The target was the nucleotidyltransferase domain-containing protein of *Thiohalorhabdus denitrificans*.

Target sequence: MVRTIASSPGQPIPERVQEVALLAAAAVREELGPGARVVWFGSWPRGQARPRSDLDLGVERDPAISPGELAKARERLEDLPTLYSVDLVDLGEAGPTLREEVEREGMAL

Starting nanobody, numbered sequentially along the chain: QVQLVESGGGLVQVGGSLRLSCVVSGSISGNLLMGWYRQAPGKRREMVADITRSGLKLYAGSVKGRFTISRDNAKKTSYLQMNNVKPEDTGVYYCRLVSGGDYWGQGTQVTVSS

Computed backbone of the complex, before any changes:
């Protein structure tokens, strides 16, 4: 079950990183539309991140995201005012292992 | 209970300026993101600007350079300064807050006339 960042106050993730995640999700939706579902996964939500760890975001949308749209969303993320790297994965193209990780440990943005 | 109240909407001439305010009332925890969204008749609601508690900002391409978002954390208020407005800026402007929940105001109308 995917928890939400908005409903998870007091979590161990530093506030600055939470702010970057939220801003990144907004940037993704600016490019892909408000119907895009954005989920934060990987080391930060798992509590295993190092101070400079990348942020891993997954996105899914119906209709499916084209390669061109995904590339533009990634460019938008590179323009964010942050030194953190934000990786974006199309969950519609993801294998079952990644989908299970996102469902188990992910945070909806 | 948390309530968001927008103010400052109204009629503005093309090229003019308008300032919107959003005041948050009630108990909030983790006021991480405040934002402004807008919706024109027959269109989907779109992001205009977002600002984090620490001051990181994101703008829609259509408003960048013309609109400025800011916030006053002590007053639990966000502001949207709209300069050099265009007819396509017409719509209902909604305040958004991410703070222990995802909250929206009821909206304020902005109408740009020639």
């Amino acid at each position: 079950m995917v928890r939400t960042i908005a409903s998870s106050p007091g979590q161990p993730i530093p506030e600055r990183v939470q702010e970057v995640a939220l801003l990144a999700a907004a940037a993704v939706r600016e490019e892909l539309g408000p119907g895009a579902r954005v989920v934060w996964f990987g080391s930060w939500p798992r509590g295993q991140a190092r101070p400079r760890s990348d942020l891993d975001l997954g996105v899914e949308r119906d209709p499916a995201i084209s390669p061109g749209e995904l590339a533009k969303a990634r460019e938008r993320l590179e323009d964010l005012p942050t030194l953190y790297s934000v990786d974006l994965v199309d969950l519609g193209e993801a294998g079952p292992t990644l989908r299970e990780e996102v469902e188990r440990e992910g945070m909806a943005l | 209970q948390v309530q968001l109240v927008e103010s400052g909407g109204g009629l503005v001439q093309v090229g003019g300026s308008l300032r919107l305010s959003c005041v948050v009332s009630g108990s909030i925890s983790g006021n991480l993101l405040m934002g402004w969204y807008r919706q024109a008749p027959g269109k989907r609601r779109e992001m205009v600007a977002d600002i984090t508690r620490s001051g990181l900002k994101l703008y829609a391409g259509s408003v960048k350079g013309r609109f400025t978002i800011s916030r006053d954390n002590a007053k639990k208020t966000s502001y949207l300064q709209m300069n050099n407005v265009k007819p396509e800026d017409t719509g209902v402007y909604y305040c958004r807050l991410v703070s222990g929940g995802d909250y929206w105001g009821q909206g304020t109308q902005v109408t740009v006339s020639s």

All structures and effects described here were computed rather than measured.

## Variant 1: Thr52Glu and Gly101Ile

Predicted affinity fell sharply after Thr52Glu in CDR2 and Gly101Ile in CDR3. Thr52 had rested against target Glu19, and Gly101 had grazed target Ala6. The variant could not be placed reliably, so repulsion between the glutamates remained only a possible cause.

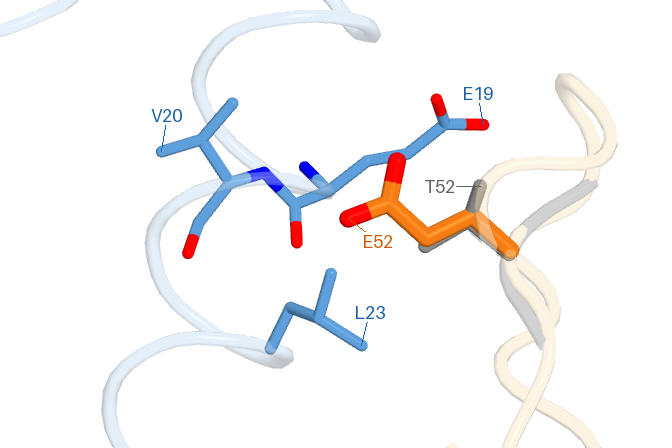
Thr52Glu laid onto the earlier pose, with the old side chain gray, the new one orange, and target Glu19, Val20 and Leu23 blue. These views use one predicted model apiece and draw its polar contacts as dashes; a bond that most other predictions lack is treated as absent in the text.

## Variant 2: Lys57Val

The CDR2 swap Lys57Val brought a large predicted gain in complex formation, and this variant became the working design. Valine, like lysine, only skimmed target Leu23 and Pro81, which did not explain the gain. However, binder Thr52 now reached target Leu23, suggesting a better seated loop.

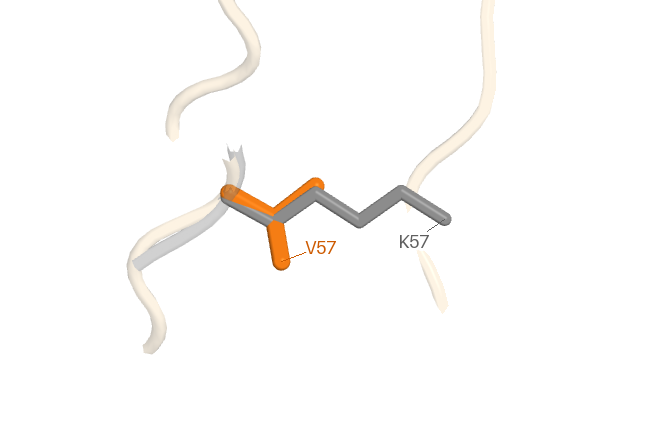
Lys57Val, with no target residue near enough to draw.

## Variant 3: Leu33Met and Arg53Lys

According to the prediction, Leu33Met in CDR1 and Arg53Lys in CDR2 made the binder better at holding the target, and both were kept. The flexible methionine retained contact with target Leu22 and added Leu23. Lysine preserved the salt bridge to target Glu15 but not the backbone hydrogen bond to Glu19, and binder Val98 left target Ala6. Broader hydrophobic contact may have outweighed these losses, although neither swap was tested alone.

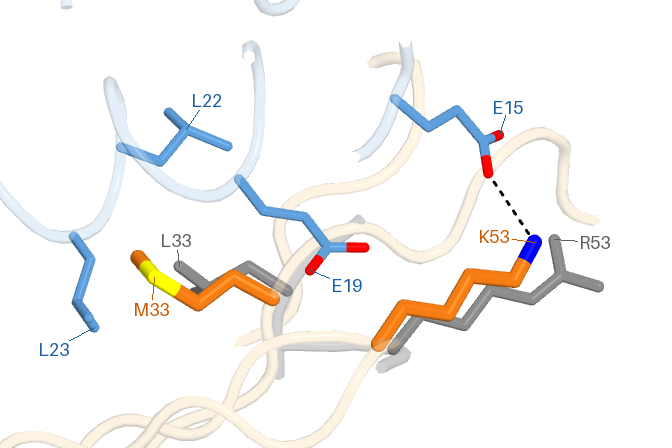
Leu33Met and Arg53Lys with target Glu15, Glu19, Leu22 and Leu23.

## Variant 4: Leu32Gln and Leu58Arg

With Leu32Gln in CDR1 and Leu58Arg in CDR2, the binder's hold was expected to loosen greatly. Leu32 had lain against target Glu15, Gln18 and Leu22, whereas glutamine found no lasting partner. Leu58 had covered target Leu23, Ala26 and Ala27, whereas arginine kept only Ala27. The binder shifted, separating its Tyr59 from target Arg76 and its Val98 from target Leu22. Polar side chains probably suited this helical surface poorly.

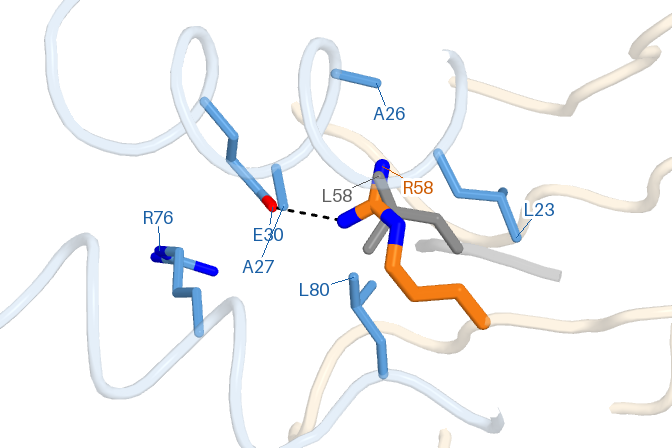
Leu58Arg with target Leu23, Ala26, Ala27, Glu30, Arg76 and Leu80.

## Variant 5: Leu58Val and Gly101Trp

Computed affinity was greatly reduced after Leu58Val and Gly101Trp. The shorter valine kept target Leu23 but lost Ala26 and Ala27, and binder Met33 also lost target Leu23. Trp101 formed a main-chain hydrogen bond with target Ala6, apparently too little to compensate.

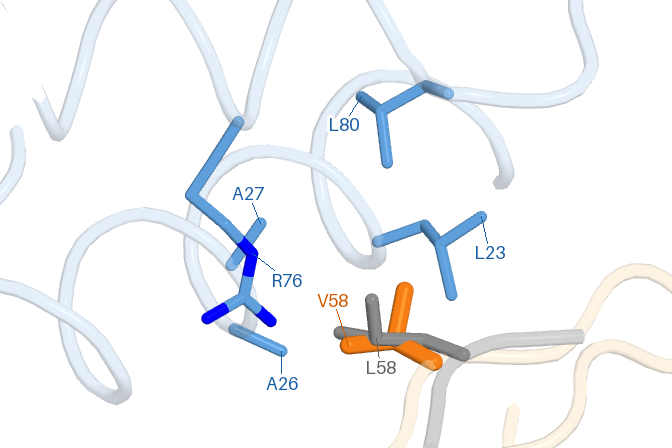
Leu58Val with target Leu23, Ala26, Ala27, Arg76 and Leu80.

## Variant 6: Tyr59Asp

Tyr59Asp in CDR2 made essentially no difference to modelled complex formation and was not kept. Both residues hydrogen-bonded to target Arg76 through their backbone, which probably made the side chain unimportant.

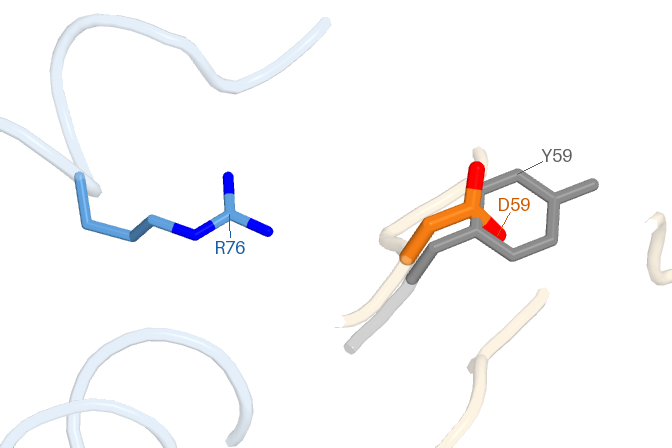
Tyr59Asp with target Arg76.

## Variant 7: Asp102Glu

In the prediction, Asp102Glu in CDR3 left the binder about as good at holding the target, and aspartate was retained. Neither residue made a persistent contact, consistent with the neutral result.

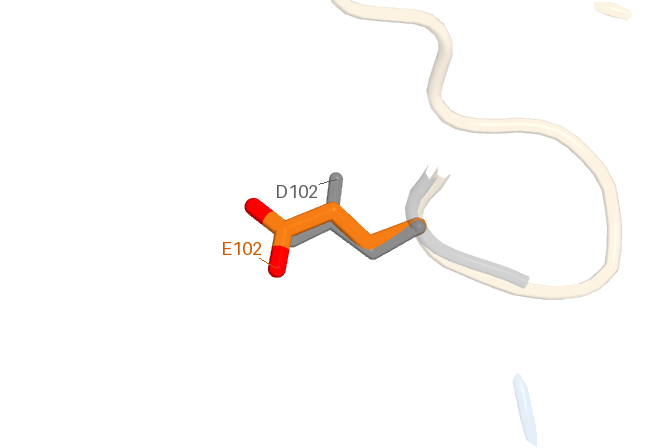
Asp102Glu, with no target residue within drawing range.

## Variant 8: Ser54Arg and Tyr59Glu

With Ser54Arg and Tyr59Glu in CDR2, the predicted hold stayed about the same, and neither swap was adopted. Ser54 had hydrogen-bonded to target Glu19 through backbone and side chain. Arginine kept the backbone bond, formed a salt bridge with Glu19 and lay against it and target Arg16. Binder Leu32 also reached target Glu19, while Glu59 kept the backbone bond to target Arg76. The added contacts brought no evident benefit.

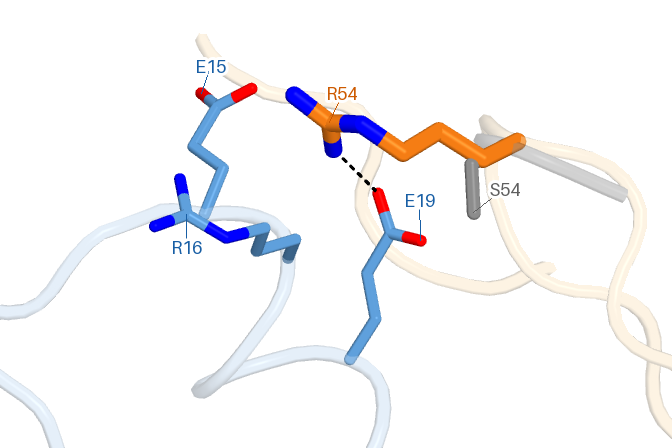
Ser54Arg with target Glu15, Arg16 and Glu19.

## Variant 9: Thr52Ser and Ser54Asn

Predicted affinity dropped steeply after Thr52Ser and Ser54Asn. In the working design, both original residues hydrogen-bonded to target Glu19, and Thr52 also nestled against target Glu19 and Leu23. No dependable arrangement emerged for the variant. Losing the threonine methyl group or lengthening residue 54 may have disturbed a close fit.

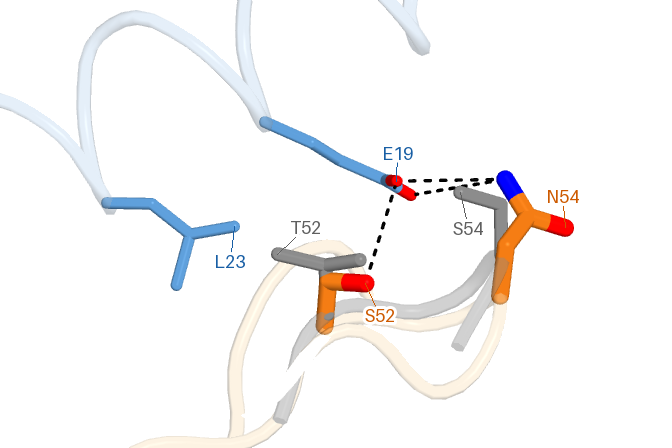
Thr52Ser and Ser54Asn with target Glu19 and Leu23.

## Variant 10: Leu32Ala

The computed consequence of Leu32Ala was a loss in complex formation. Alanine gave up the contacts with target Glu15, Gln18 and Leu22, and binder Val98 lost target Leu22. Binder Asn31 gained a hydrogen bond to the backbone of target Glu15 and contact with Glu19, but these seemingly could not replace the leucine's bulk.

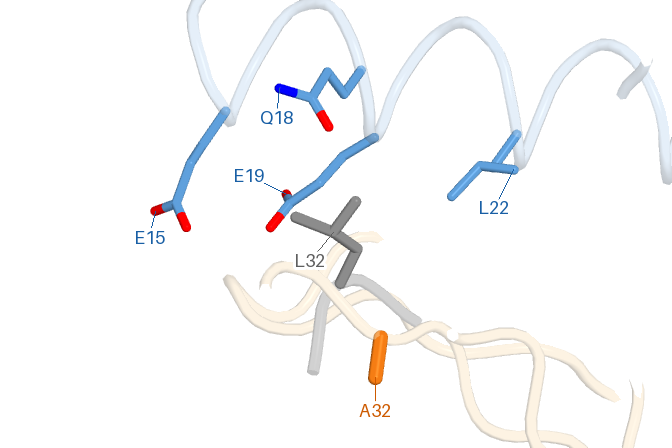
Leu32Ala with target Glu15, Gln18, Glu19 and Leu22.

## Variant 11: Met33Val and Val98Leu

According to the prediction, Met33Val in CDR1 and Val98Leu in CDR3 made the binder far worse at holding the target. Both positions still met target Leu22, but Val33 no longer reached target Leu23. Either this shorter reach or crowding by the larger Leu98 could have contributed.

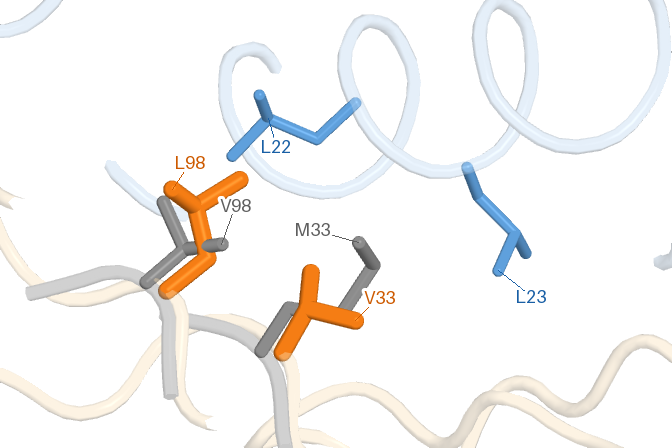
Met33Val and Val98Leu with target Leu22 and Leu23.

## Variant 12: Asn31Met and Tyr59Gln

With Asn31Met in CDR1 and Tyr59Gln in CDR2, the hold was predicted to tighten, and both swaps entered the working design. Residue 31 had no stable target contact before or after, and Gln59 kept the backbone bond to target Arg76. The contacts therefore did not explain the improvement.

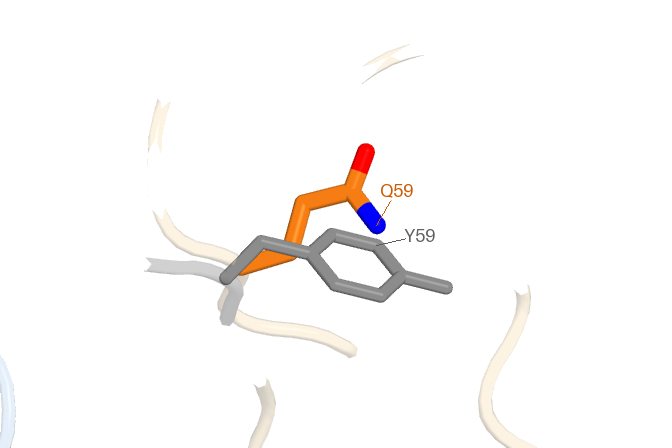
Tyr59Gln, with no target residue near enough to draw.

## Variant 13: Thr52Gly

Modelled affinity was reduced after Thr52Gly. Glycine only brushed target Glu19, losing the threonine's hydrogen bond to it and the contact with target Leu23. New backbone hydrogen bonds, from binder Lys53 to target Glu19 and binder Gly61 to target Glu30, apparently did not make up for the missing side chain.

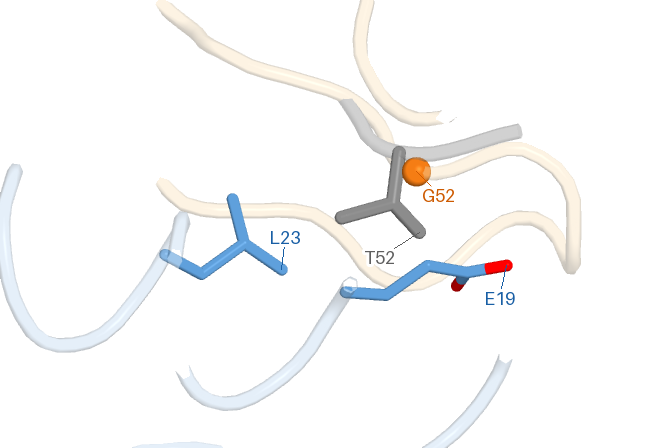
Thr52Gly with target Glu19 and Leu23.

## Variant 14: Lys53Pro and Leu58Ile

Lys53Pro and Leu58Ile produced a large predicted loss in complex formation. Proline traded the salt bridge with target Glu15 for contact with Leu22, while isoleucine retained the leucine's partners. The binder moved, bringing its Tyr37 and Trp104 onto target Pro34 and its Asp50 onto target Ala26. Meanwhile, its Leu32 left target Glu15 and Gln18, and its Met33 left target Leu23. Lost charge or a constrained backbone was a plausible cause, though the different branching of isoleucine could not be excluded.

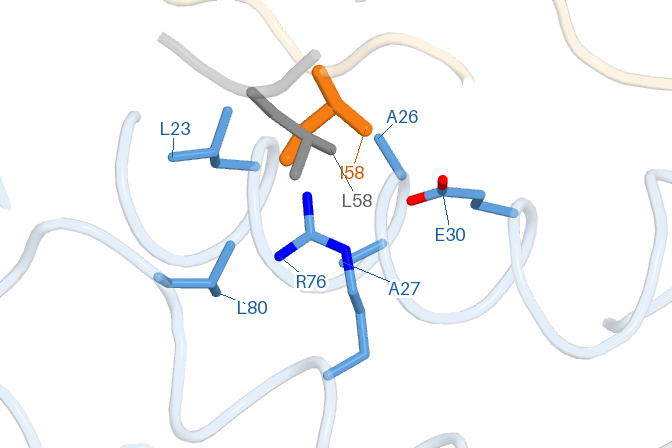
Leu58Ile with target Leu23, Ala26, Ala27, Glu30, Arg76 and Leu80.

## Variant 15: Leu58Trp

In the prediction, Leu58Trp made the binder worse at holding the target. On the target, tryptophan kept Leu23 and Ala27, lost Ala26, reached Arg76, Asp79 and Leu80, and hydrogen-bonded to Glu30. Binder Gly61 gained a backbone bond to target Glu30, but binder Gln59 lost its own to target Arg76. The large ring seemed to fit less well despite its wider reach.

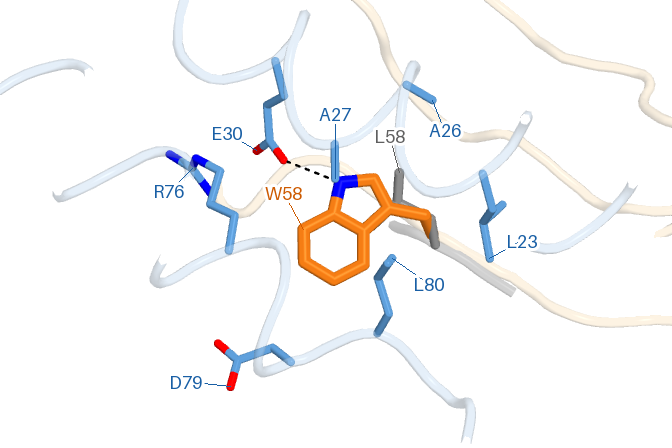
Leu58Trp with target Leu23, Ala26, Ala27, Glu30, Arg76, Asp79 and Leu80.

## Variant 16: Thr52Leu and Leu58Phe

With Thr52Leu and Leu58Phe present, the hold was expected to loosen greatly. Leu52 kept target Leu23 but lost Glu19, and Phe58 added target Glu30 to the leucine's contacts. The binder repositioned, with its framework Glu46 and Met47 meeting target Pro34, and Met47 exchanging target Glu30 for Arg29. Binder Met33 lost target Leu23, and binder Ser54 lost its backbone bond to target Glu19. Added bulk at either position may have displaced CDR2.

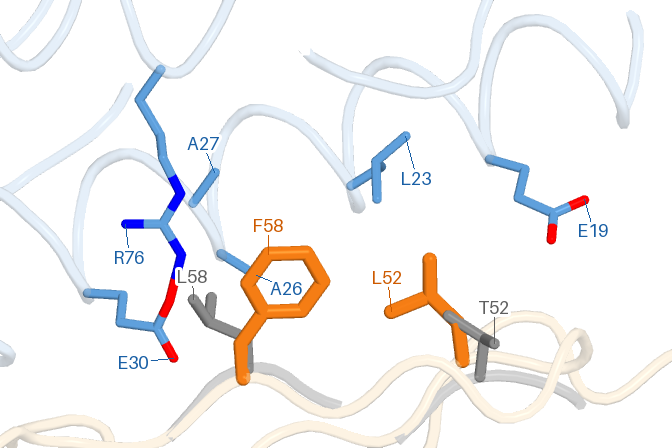
Thr52Leu and Leu58Phe, with the old binder laid onto the new pose, beside target Glu19, Leu23, Ala26, Ala27, Glu30 and Arg76.

## Variant 17: Leu58Asn and Gly100Asn

Computed affinity fell sharply after Leu58Asn in CDR2 and Gly100Asn in CDR3. Leu58 had covered target Leu23, Ala26 and Ala27, while Gly100 had scarcely met target Ala6. The variant's placement was uncertain, but an amide would probably suit that nonpolar patch poorly, and replacing glycine may also have strained CDR3.

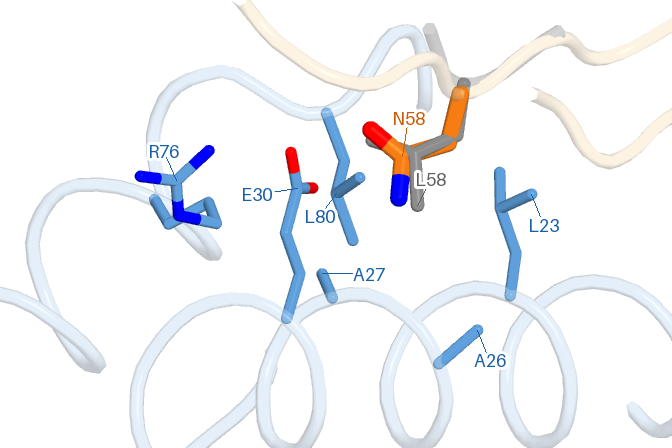
Leu58Asn with target Leu23, Ala26, Ala27, Glu30, Arg76 and Leu80.

## Variant 18: Gln59Tyr

The reversion Gln59Tyr had little consequence for predicted complex formation, and glutamine stayed. The backbone bond to target Arg76 again persisted. This suggested that the gain in variant 12 owed more to Asn31Met.

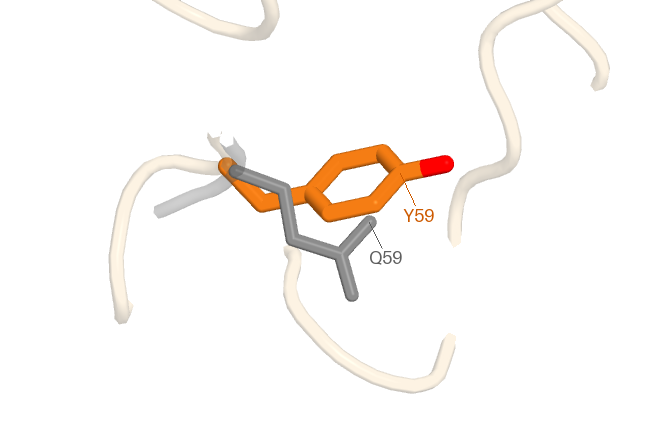
Gln59Tyr, with no target residue within drawing range.

## Variant 19: Thr52Tyr

According to the prediction, Thr52Tyr made the binder far worse at holding the target. Threonine had fitted against target Glu19 and Leu23 while hydrogen-bonding to the glutamate, whereas the variant could not be positioned with confidence. Tyrosine also carries a hydroxyl, but its ring was probably too large for this site.

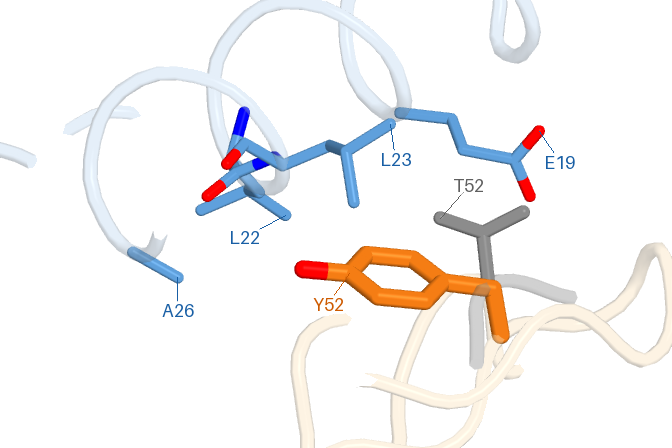
Thr52Tyr with target Glu19, Leu22, Leu23 and Ala26.

## The final design and the target's preferences

The best design was variant 12, which carried Asn31Met, Leu33Met, Arg53Lys, Lys57Val and Tyr59Gln. It was predicted to bind far better than the starting nanobody, with a confidently modelled interface.

Final sequence: QVQLVESGGGLVQVGGSLRLSCVVSGSISGMLMMGWYRQAPGKRREMVADITKSGLVLQAGSVKGRFTISRDNAKKTSYLQMNNVKPEDTGVYYCRLVSGGDYWGQGTQVTVSS

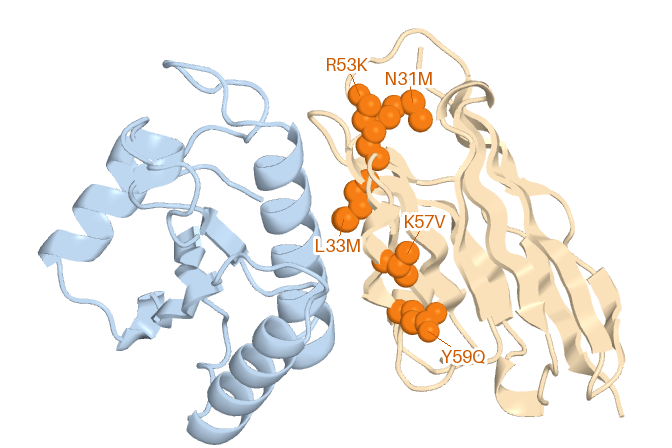
The final complex, with the target pale blue, the binder pale orange, and side chains differing from the start as orange spheres.

The predictions favored a binder that covered the target's helical Leu22, Leu23, Ala26 and Ala27 with medium-sized nonpolar side chains. Binder Leu32, Met33 and Val98 gathered around target Leu22, with Met33 extending to Leu23. Binder Leu58 covered target Leu23, Ala26 and Ala27, and binder Met47 lay further along against target Glu30. Every variant replacing Leu58 fared worse, although only tryptophan was tested alone.

Beside this patch, the predictions favored polar partners for the target's glutamates: a positive charge at binder position 53 for Glu15, and a compact threonine at 52 with a hydrogen-bond donor at 54 for Glu19. Serine served at 54, and arginine appeared to be tolerated. Binder position 59 accepted varied side chains, probably because it held target Arg76 through its backbone. Binder Val57, and possibly Met31, helped with little or no direct contact.

The predictions argued against shrinking or enlarging binder Thr52, trimming Leu32, or placing a large ring at 58. Less certainly, because these swaps came in pairs, they disfavored polar residues at 32 or 58, valine at 33 and proline at 53. Preserving the fit of CDR1 and CDR2 appeared to matter more than adding contacts around them.